Exploring a minibinder for a mycobacterial tail assembly chaperone

The target is a tail assembly chaperone from Mycobacterium, or possibly one domain of it.

Target sequence: MTEVAGIKGTALDTRIKHSMLTDPVLQAELTGDEFRAFVNLTCFVVSLVSDGAFNGLQAELLVPHLDRPTLHRFVALGLIEADDDANCLMAGERWQWQSTREQIERMAKARRDNAERQAEWRKRKARDLESQPPWGTGND

Starting binder, 92 residues: SSSGLGELPEEVLELILLAFVNLGSDDDPEQIARAIEILLMWPNETILKKLKAAEEHVQARLDAATDPEQRRRLEGALEAIRAAIEELEKNQ

A model of the two together, with the target as the first chain:
């Protein structure tokens, strides 16, 4: 079983900028249900670590509250670019709020490297403690 | 049972995952793991609604497809979706 520890759990957040409050597309063009679907889709695509690329048929199957009419609305409004229903790309400045694949992979690597350093430090400290009397140094 | 929340039959889960893989281009274990997490959160009623919508969509895509490999994948996905719908409706 291979799990990328740096990506599991809360390691991969979806970002929303405060400028969303005044975004005419997100606030005025989308219905409440469509906005919910857009946020869910963004989370789904971020989880793919794909720099915005996704399969629209797969998204329709899995993304909560997303249906085909809503996906087509997102294309019409410029939130998504699509060659067809299967070849979709999150588009525009709203996608730029999210981390890139390179950034995410770099963070995952840094977390693994740090965990390895902490594990080695604990091994060394345990080894050093074993080589001293239990109450031994006292003078620090 | 009065609840379908988060209790998707294992057989149905496997069929939906087969459809998911057939709709995509590769077998990414991370994507499959995330799909499982999503599917285990939803009520069966919600999943059934999504499967019926997907059936229509995939059928329309298959009707338009000419590439043999694309057709094979869409047919595989469609077969899996239909089986999942049948199984969920049988257990209601």
């Amino acid at each position: 079983m291979t799990e990328v520890a740096g990506i599991k759990g809360t390691a991969l957040d979806t970002r929303i900028k405060h400028s969303m409050l005044t975004d005419p597309v997100l606030q005025a063009e989308l219905t409440g249900d469509e906005f919910r679907a857009f946020v869910n889709l963004t989370c789904f695509v971020v989880s793919l670590v794909s720099d915005g690329a996704f399969n629209g048929l797969q998204a329709e199957l899995l993304v909560p509250h997303l249906d085909r009419p809503t996906l087509h609305r997102f294309v019409a409004l410029g939130l998504i670019e699509a060659d067809d229903d299967a070849n979709c790309l999150m588009a525009g400045e709203r996608w730029q709020w999210q981390s890139t694949r390179e950034q995410i992979e770099r963070m995952a690597k840094a977390r693994r490297d740090n965990a390895e350093r902490q594990a080695e430090w604990r091994k060394r400290k345990a080894r050093d403690l074993e080589s001293q009397p239990p109450w031994g140094t006292g003078n620090d | 049972s009065s609840s379908g929340l988060g209790e998707l039959p294992e057989e149905v889960l496997e069929l939906i995952l087969l459809a998911f893989v057939n709709l995509g281009s590769d077998d990414d274990p991370e994507q499959i793991a995330r799909a499982i997490e999503i599917l285990l959160m939803w009520p069966n009623e919600t999943i059934l609604k999504k499967l019926k919508a997907a059936e229509e969509h995939v059928q329309a895509r298959l009707d338009a497809a000419t590439d043999p490999e694309q057709r094979r994948r869409l047919e595989g996905a469609l077969e899996a979706i239909r089986a999942a719908i049948e199984e969920l409706e049988k257990n209601q």

The target's largely helical site offers hydrophobic Phe44, Leu48, Leu57, Leu61 and Leu62, polar Ser47, Asn55 and Gln58, and charged residues including Glu60, Arg68, Asp84 and Asp85. All structures and outcomes here are computed predictions, not measurements. Each round makes replacements in the parent, the best binder so far, and compares the result with it.

Q: Binder Ile16 rests on target Leu61 and binder Gln31 on target Leu48, while binder Ala53 has no steady partner. What does I16Y/Q31H/A53K do?

A: It is predicted to be very harmful, so the parent stays. The variant cannot be placed reliably, leaving its contacts unknown, though tyrosine may be too bulky beside target Leu61.

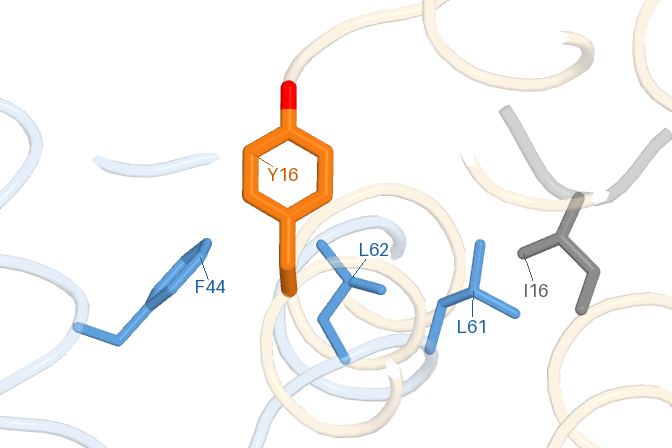
I16Y overlaid on the parent's pose, with the old side chain gray, the new one orange, and target Phe44, Leu61 and Leu62 blue. Dashes in these pictures mark polar contacts in a single prediction; a bond that most other predictions lack is treated as absent in the text.

Q: Binder Ala54 grazes target Leu61. Binder His57 lies against target Leu57 and hydrogen-bonds to Glu60, Arg68 and Asp85. How does A54N/H57K fare?

A: Expected affinity falls sharply, and the pair is dropped. No dependable complex emerges. Flexible lysine may fail to reproduce the ring's hydrogen bonds, or asparagine may crowd the interface.

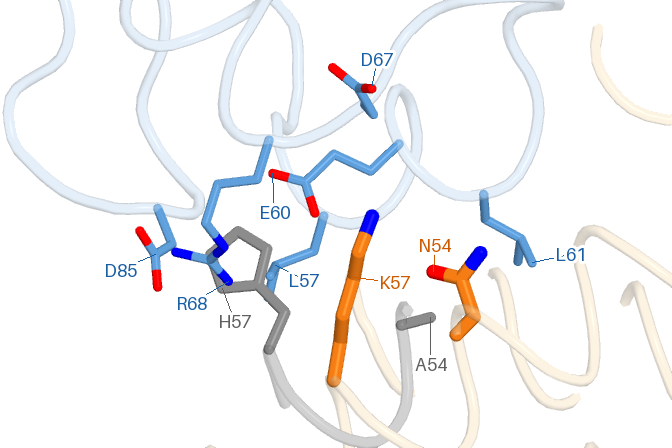
A54N/H57K near target Leu57, Glu60, Leu61, Arg68 and Asp85.

Q: Binder Arg61 contacts target Leu57 and forms a salt bridge with Asp84. Binder Leu74 brushes that leucine, and binder Glu30 lacks a steady contact. What about E30K/R61W/L74Y?

A: This is expected to reduce affinity and is discarded. Its binding geometry is uncertain. Losing the salt bridge need not be the cause, since two large rings might fit poorly near target Leu57.

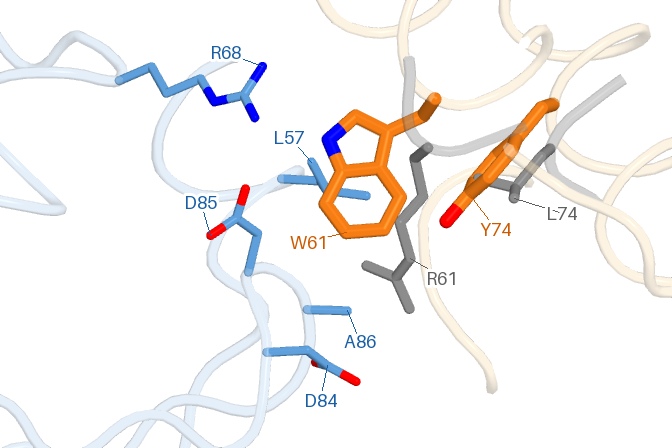
R61W/L74Y near target Leu57, Asp84 and Asp85.

Q: Binder Gly24 lightly touches target Asn55 and Gln58, much as binder Ala54 touches target Leu61. What follows from G24S/A54H?

A: The prediction is strongly harmful, and the parent stands. With no reliable pose, one can only infer that these small residues may occupy tight spaces.

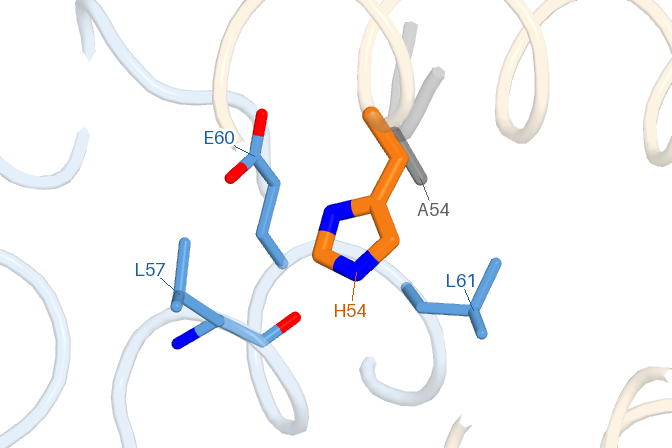
A54H beside target Leu57, Glu60 and Leu61.

Q: Binder Leu23 meets target Leu57 and hydrogen-bonds through its backbone to Asn55. Binder Ala35 contacts target Leu62, and binder His57 bonds to target Glu60, Arg68 and Asp85. What does L23P/A35G/H57F do?

A: It is predicted to be harmful and is not kept. Its contacts are unresolved, but proline and glycine tend to destabilize helices, and phenylalanine cannot make histidine's hydrogen bonds. Any could contribute.

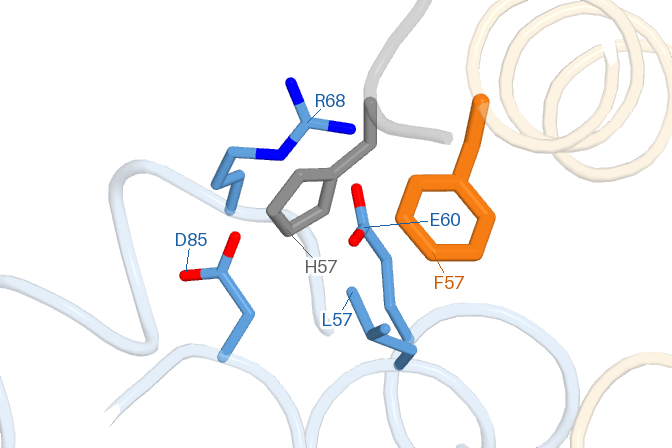
H57F among target Leu57, Glu60, Arg68 and Asp85.

Q: Binder Ile38 sits against target Leu62, while binder Gly24 skims target Asn55 and Gln58, and binder Ala54 skims target Leu61. How does G24V/I38L/A54R compare?

A: It is expected to reduce affinity greatly, so the parent remains. No trustworthy arrangement is found. Enlarging both small residues could hold the binder's helices away from the target.

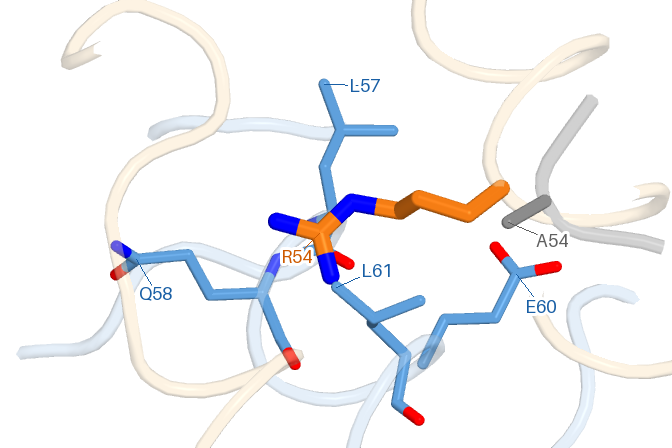
A54R overlaid on the parent's pose, near target Leu57, Gln58, Glu60 and Leu61.

Q: Binder Lys50 lies across target Leu61 and Leu62 and hydrogen-bonds to the backbone of Glu60, Val63 and Leu66. Binder Gly24 just reaches target Asn55 and Gln58. What happens with G24I/K50R?

A: This pair is predicted to be very harmful and is set aside. Its placement is uncertain. Arginine keeps the charge, but its broad tip may not fit lysine's backbone niche. Isoleucine could equally be responsible.

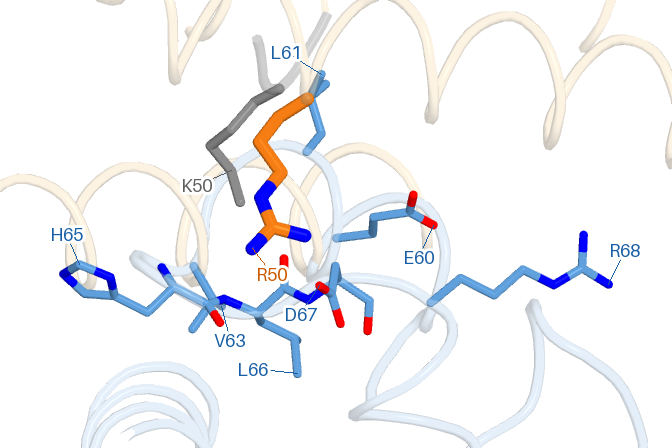
K50R overlaid on the parent's pose, near target Glu60, Val63 and Leu66.

Q: Binder Phe20 covers target Gln58 and Leu62, with a backbone hydrogen bond to the former. Binder Leu39 also meets target Leu62, and binder Leu51 grazes target Leu61. What of F20N/L39W/L51V?

A: A large predicted loss of affinity leaves the parent in place. No pose is dependable, but asparagine plausibly removes hydrophobic cover from target Leu62, while tryptophan may overcrowd it.

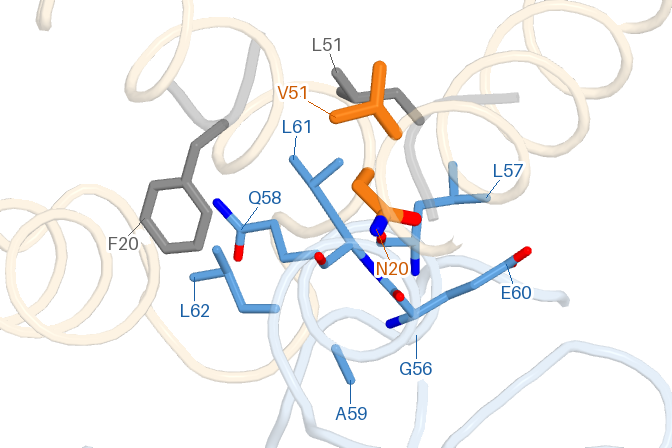
F20N/L51V overlaid on the parent's pose, near target Gln58, Leu61 and Leu62.

Q: Binder Gln31, Ala35 and Ala54 touch target Leu48, Leu62 and, faintly, Leu61, respectively. How does Q31Y/A35L/A54Y fare?

A: It is expected to reduce affinity and is dropped. The new contacts cannot be established. All three side chains grow, and at least one may be a poor shape for its space.

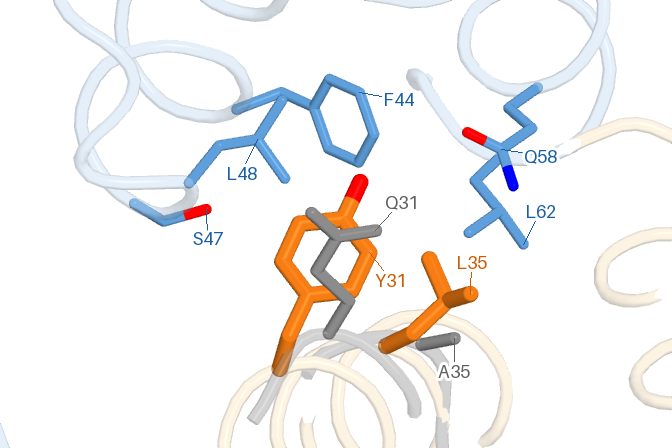
Q31Y/A35L overlaid on the parent's pose, near target Phe44, Leu48 and Leu62.

Q: Binder Ala19 brushes target Leu61, and binder Gln31 leans on target Leu48. What does A19W/Q31M bring?

A: The round is predicted to be very harmful, and the starting design remains the parent. No convincing complex forms. Both replacements add hydrophobic surface, but tryptophan may lack room, and methionine gives up glutamine's polar tip.

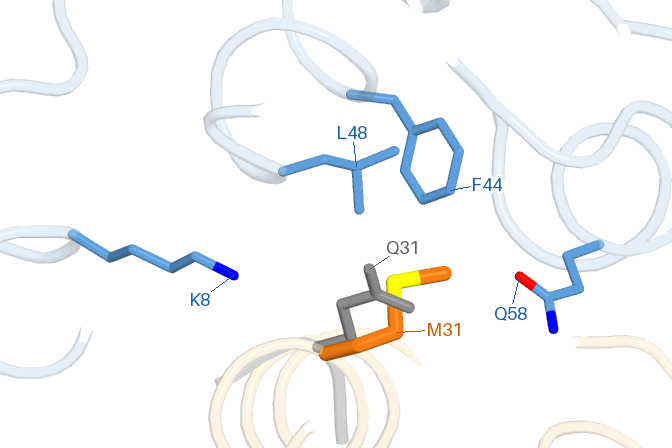
Q31M near target Lys8, Phe44, Leu48 and Gln58.

Q: Binder Arg61 touches target Leu57 and pairs its charge with Asp84. What does R61Y do?

A: It is predicted to be helpful, and this variant becomes the parent. Tyrosine lies against target Leu57, Asp84, Asp85 and Ala86 and hydrogen-bonds to Asp84. Its ring probably fits this loop more fully, while its hydroxyl preserves a polar link.

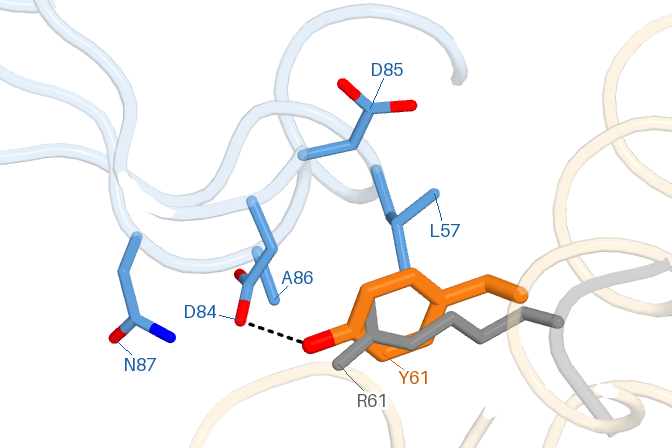
R61Y with target Leu57, Asp84, Asp85 and Ala86.

Q: Binder Ala35 contacts target Leu62, binder Ala54 grazes target Glu60 and Leu61, and binder Ala64 has no steady partner. What about A35H/A54S/A64K?

A: Together they are expected to enhance affinity, and all carry forward. Histidine meets target Phe44 and hydrogen-bonds to Ser47, while binder Gln31 leaves target Leu48. Serine and lysine gain no contacts. A polar ring may suit this mixed patch, although its contribution is not isolated.

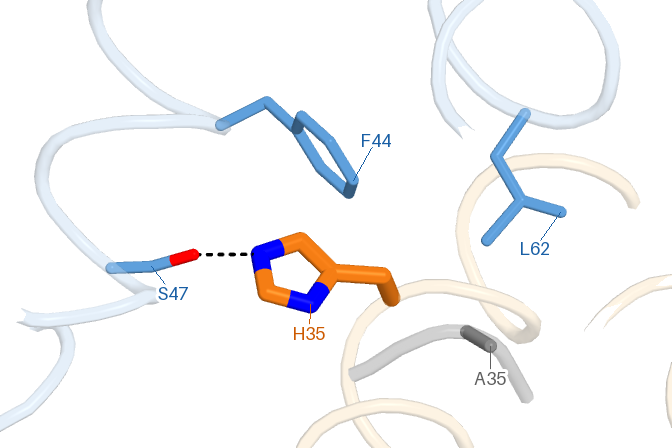
A35H with target Phe44, Ser47 and Leu62.

Q: Binder Leu23 contacts target Leu57 and Gln58, its backbone bonded to Asn55. Binder Ser54 skims target Glu60 and Leu61. How does L23I/S54A compare?

A: It is predicted to be harmless but no better, so the parent stays. Both positions retain their contacts, though binder Ile16 loses target Leu61. These similarly sized side chains appear to do much the same jobs.

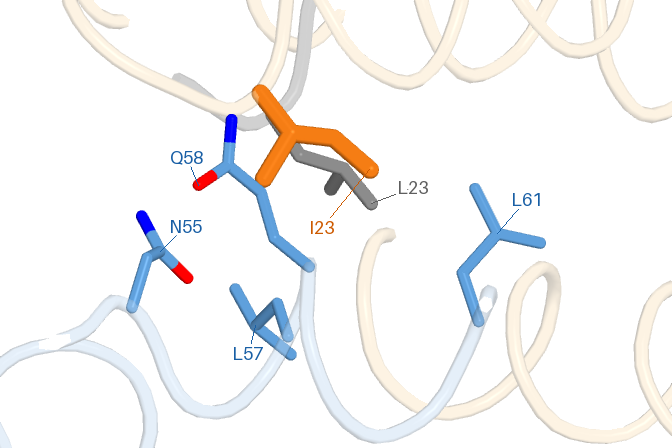
L23I with target Asn55, Leu57 and Gln58.

Q: Binder Tyr61 rests on target Leu57, Asp84 and Ala86, hydrogen-bonding to Asp84. What follows from Y61R?

A: The reversal is expected to reduce affinity, so tyrosine stays. Arginine keeps target Leu57 and restores the salt bridge but loses the packing against target Asp84 and Ala86. Shape seems to matter more here than charge pairing.

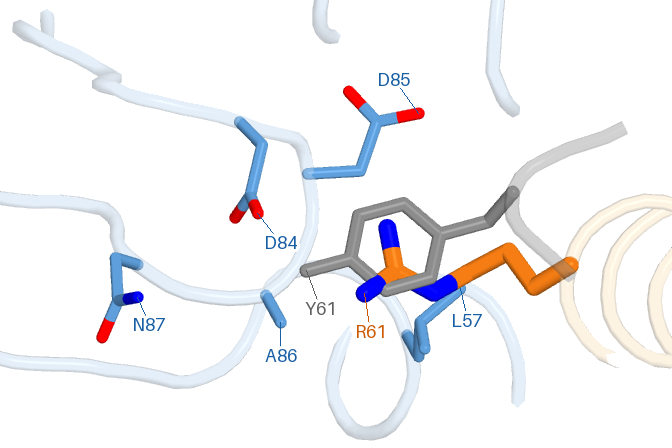
Y61R with target Leu57, Asp84 and Ala86.

Q: Binder Phe20 now touches target Phe44, Gln58, Leu61 and Leu62, and binder Leu23 touches target Asn55, Leu57 and Gln58. What does F20L/L23I do?

A: The pair is predicted to be helpful and joins the parent. Both keep their backbone hydrogen bonds and other contacts, except target Phe44. Binder Asp28 gains a salt bridge to target Lys8, binder His35 trades target Phe44 and Ser47 for Leu62, and binder Ile16 loses target Leu61. Since L23I brought no gain alongside S54A, the smaller Leu20 may be what lets the interface resettle, but it is not tested alone.

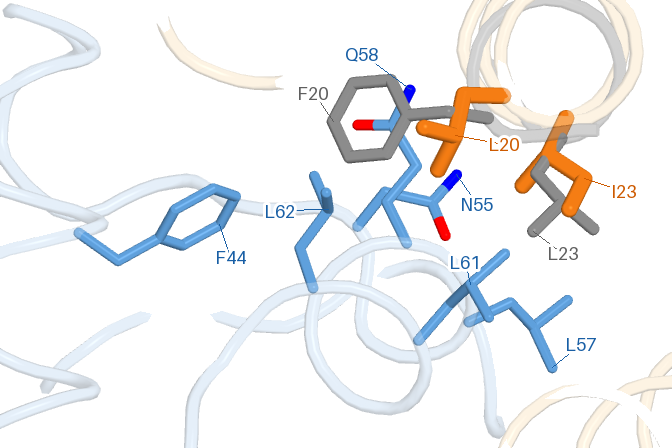
F20L/L23I with target Phe44, Asn55, Leu57, Gln58, Leu61 and Leu62.

Q: Binder Glu11, Asp27 and Gln70 make no lasting target contact. What happens with E11S/D27T/Q70E?

A: Expected affinity is about unchanged, and the parent is retained. Threonine hydrogen-bonds to target Gln58, while the other two remain unengaged. Binder His35 regains target Phe44, but binder Asp28 loses its salt bridge, so gains and losses may cancel.

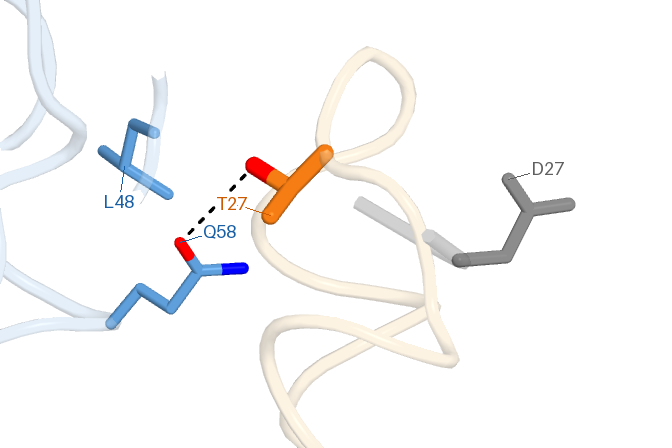
D27T near target Leu48 and Gln58, with the parent overlaid on the new pose.

The best design comes from the F20L/L23I round and carries F20L/L23I/A35H/A54S/R61Y/A64K. It is predicted to be far better than the start, with a confidently modelled interface.

Final sequence: SSSGLGELPEEVLELILLALVNIGSDDDPEQIARHIEILLMWPNETILKKLKASEEHVQAYLDKATDPEQRRRLEGALEAIRAAIEELEKNQ

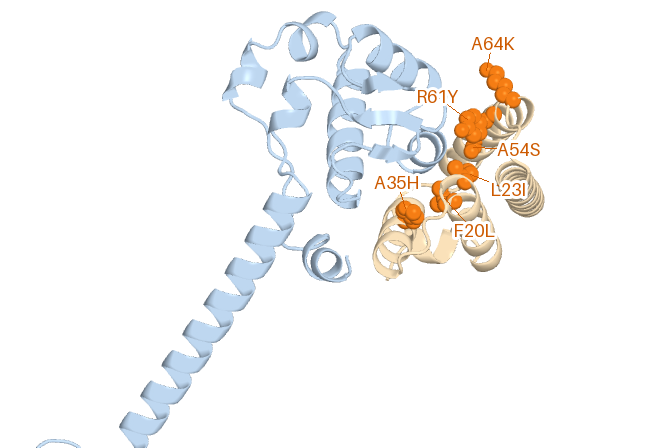
The final complex, with the target pale blue, the binder pale orange, and side chains that differ from the start as orange spheres.

The predictions favor hydrophobic cover for target Leu57, Leu61 and Leu62, supplied by binder Leu20, Ile23, Ile38 and Leu39. Binder His35 adds a compact ring beside target Leu62, and binder Trp42 covers target Pro64 and His65. Around this core they favor well-placed polar groups: binder Lys50 bonding to the target backbone, binder His57 to target Glu60, and binder Asp28 to target Lys8. The clearest single preference is tyrosine at binder position 61, which fits against the target's acidic loop and hydrogen-bonds to target Asp84 and Asn87.

On the binder, the predictions also favor keeping Ala19, Gly24 and Gln31, with alanine or serine at 54. They discourage bulk at those small positions, helix-breaking replacements, asparagine at 20, and replacing Lys50 or His57. These cautions come from combined replacements without reliable poses, so the blame for any one remains uncertain.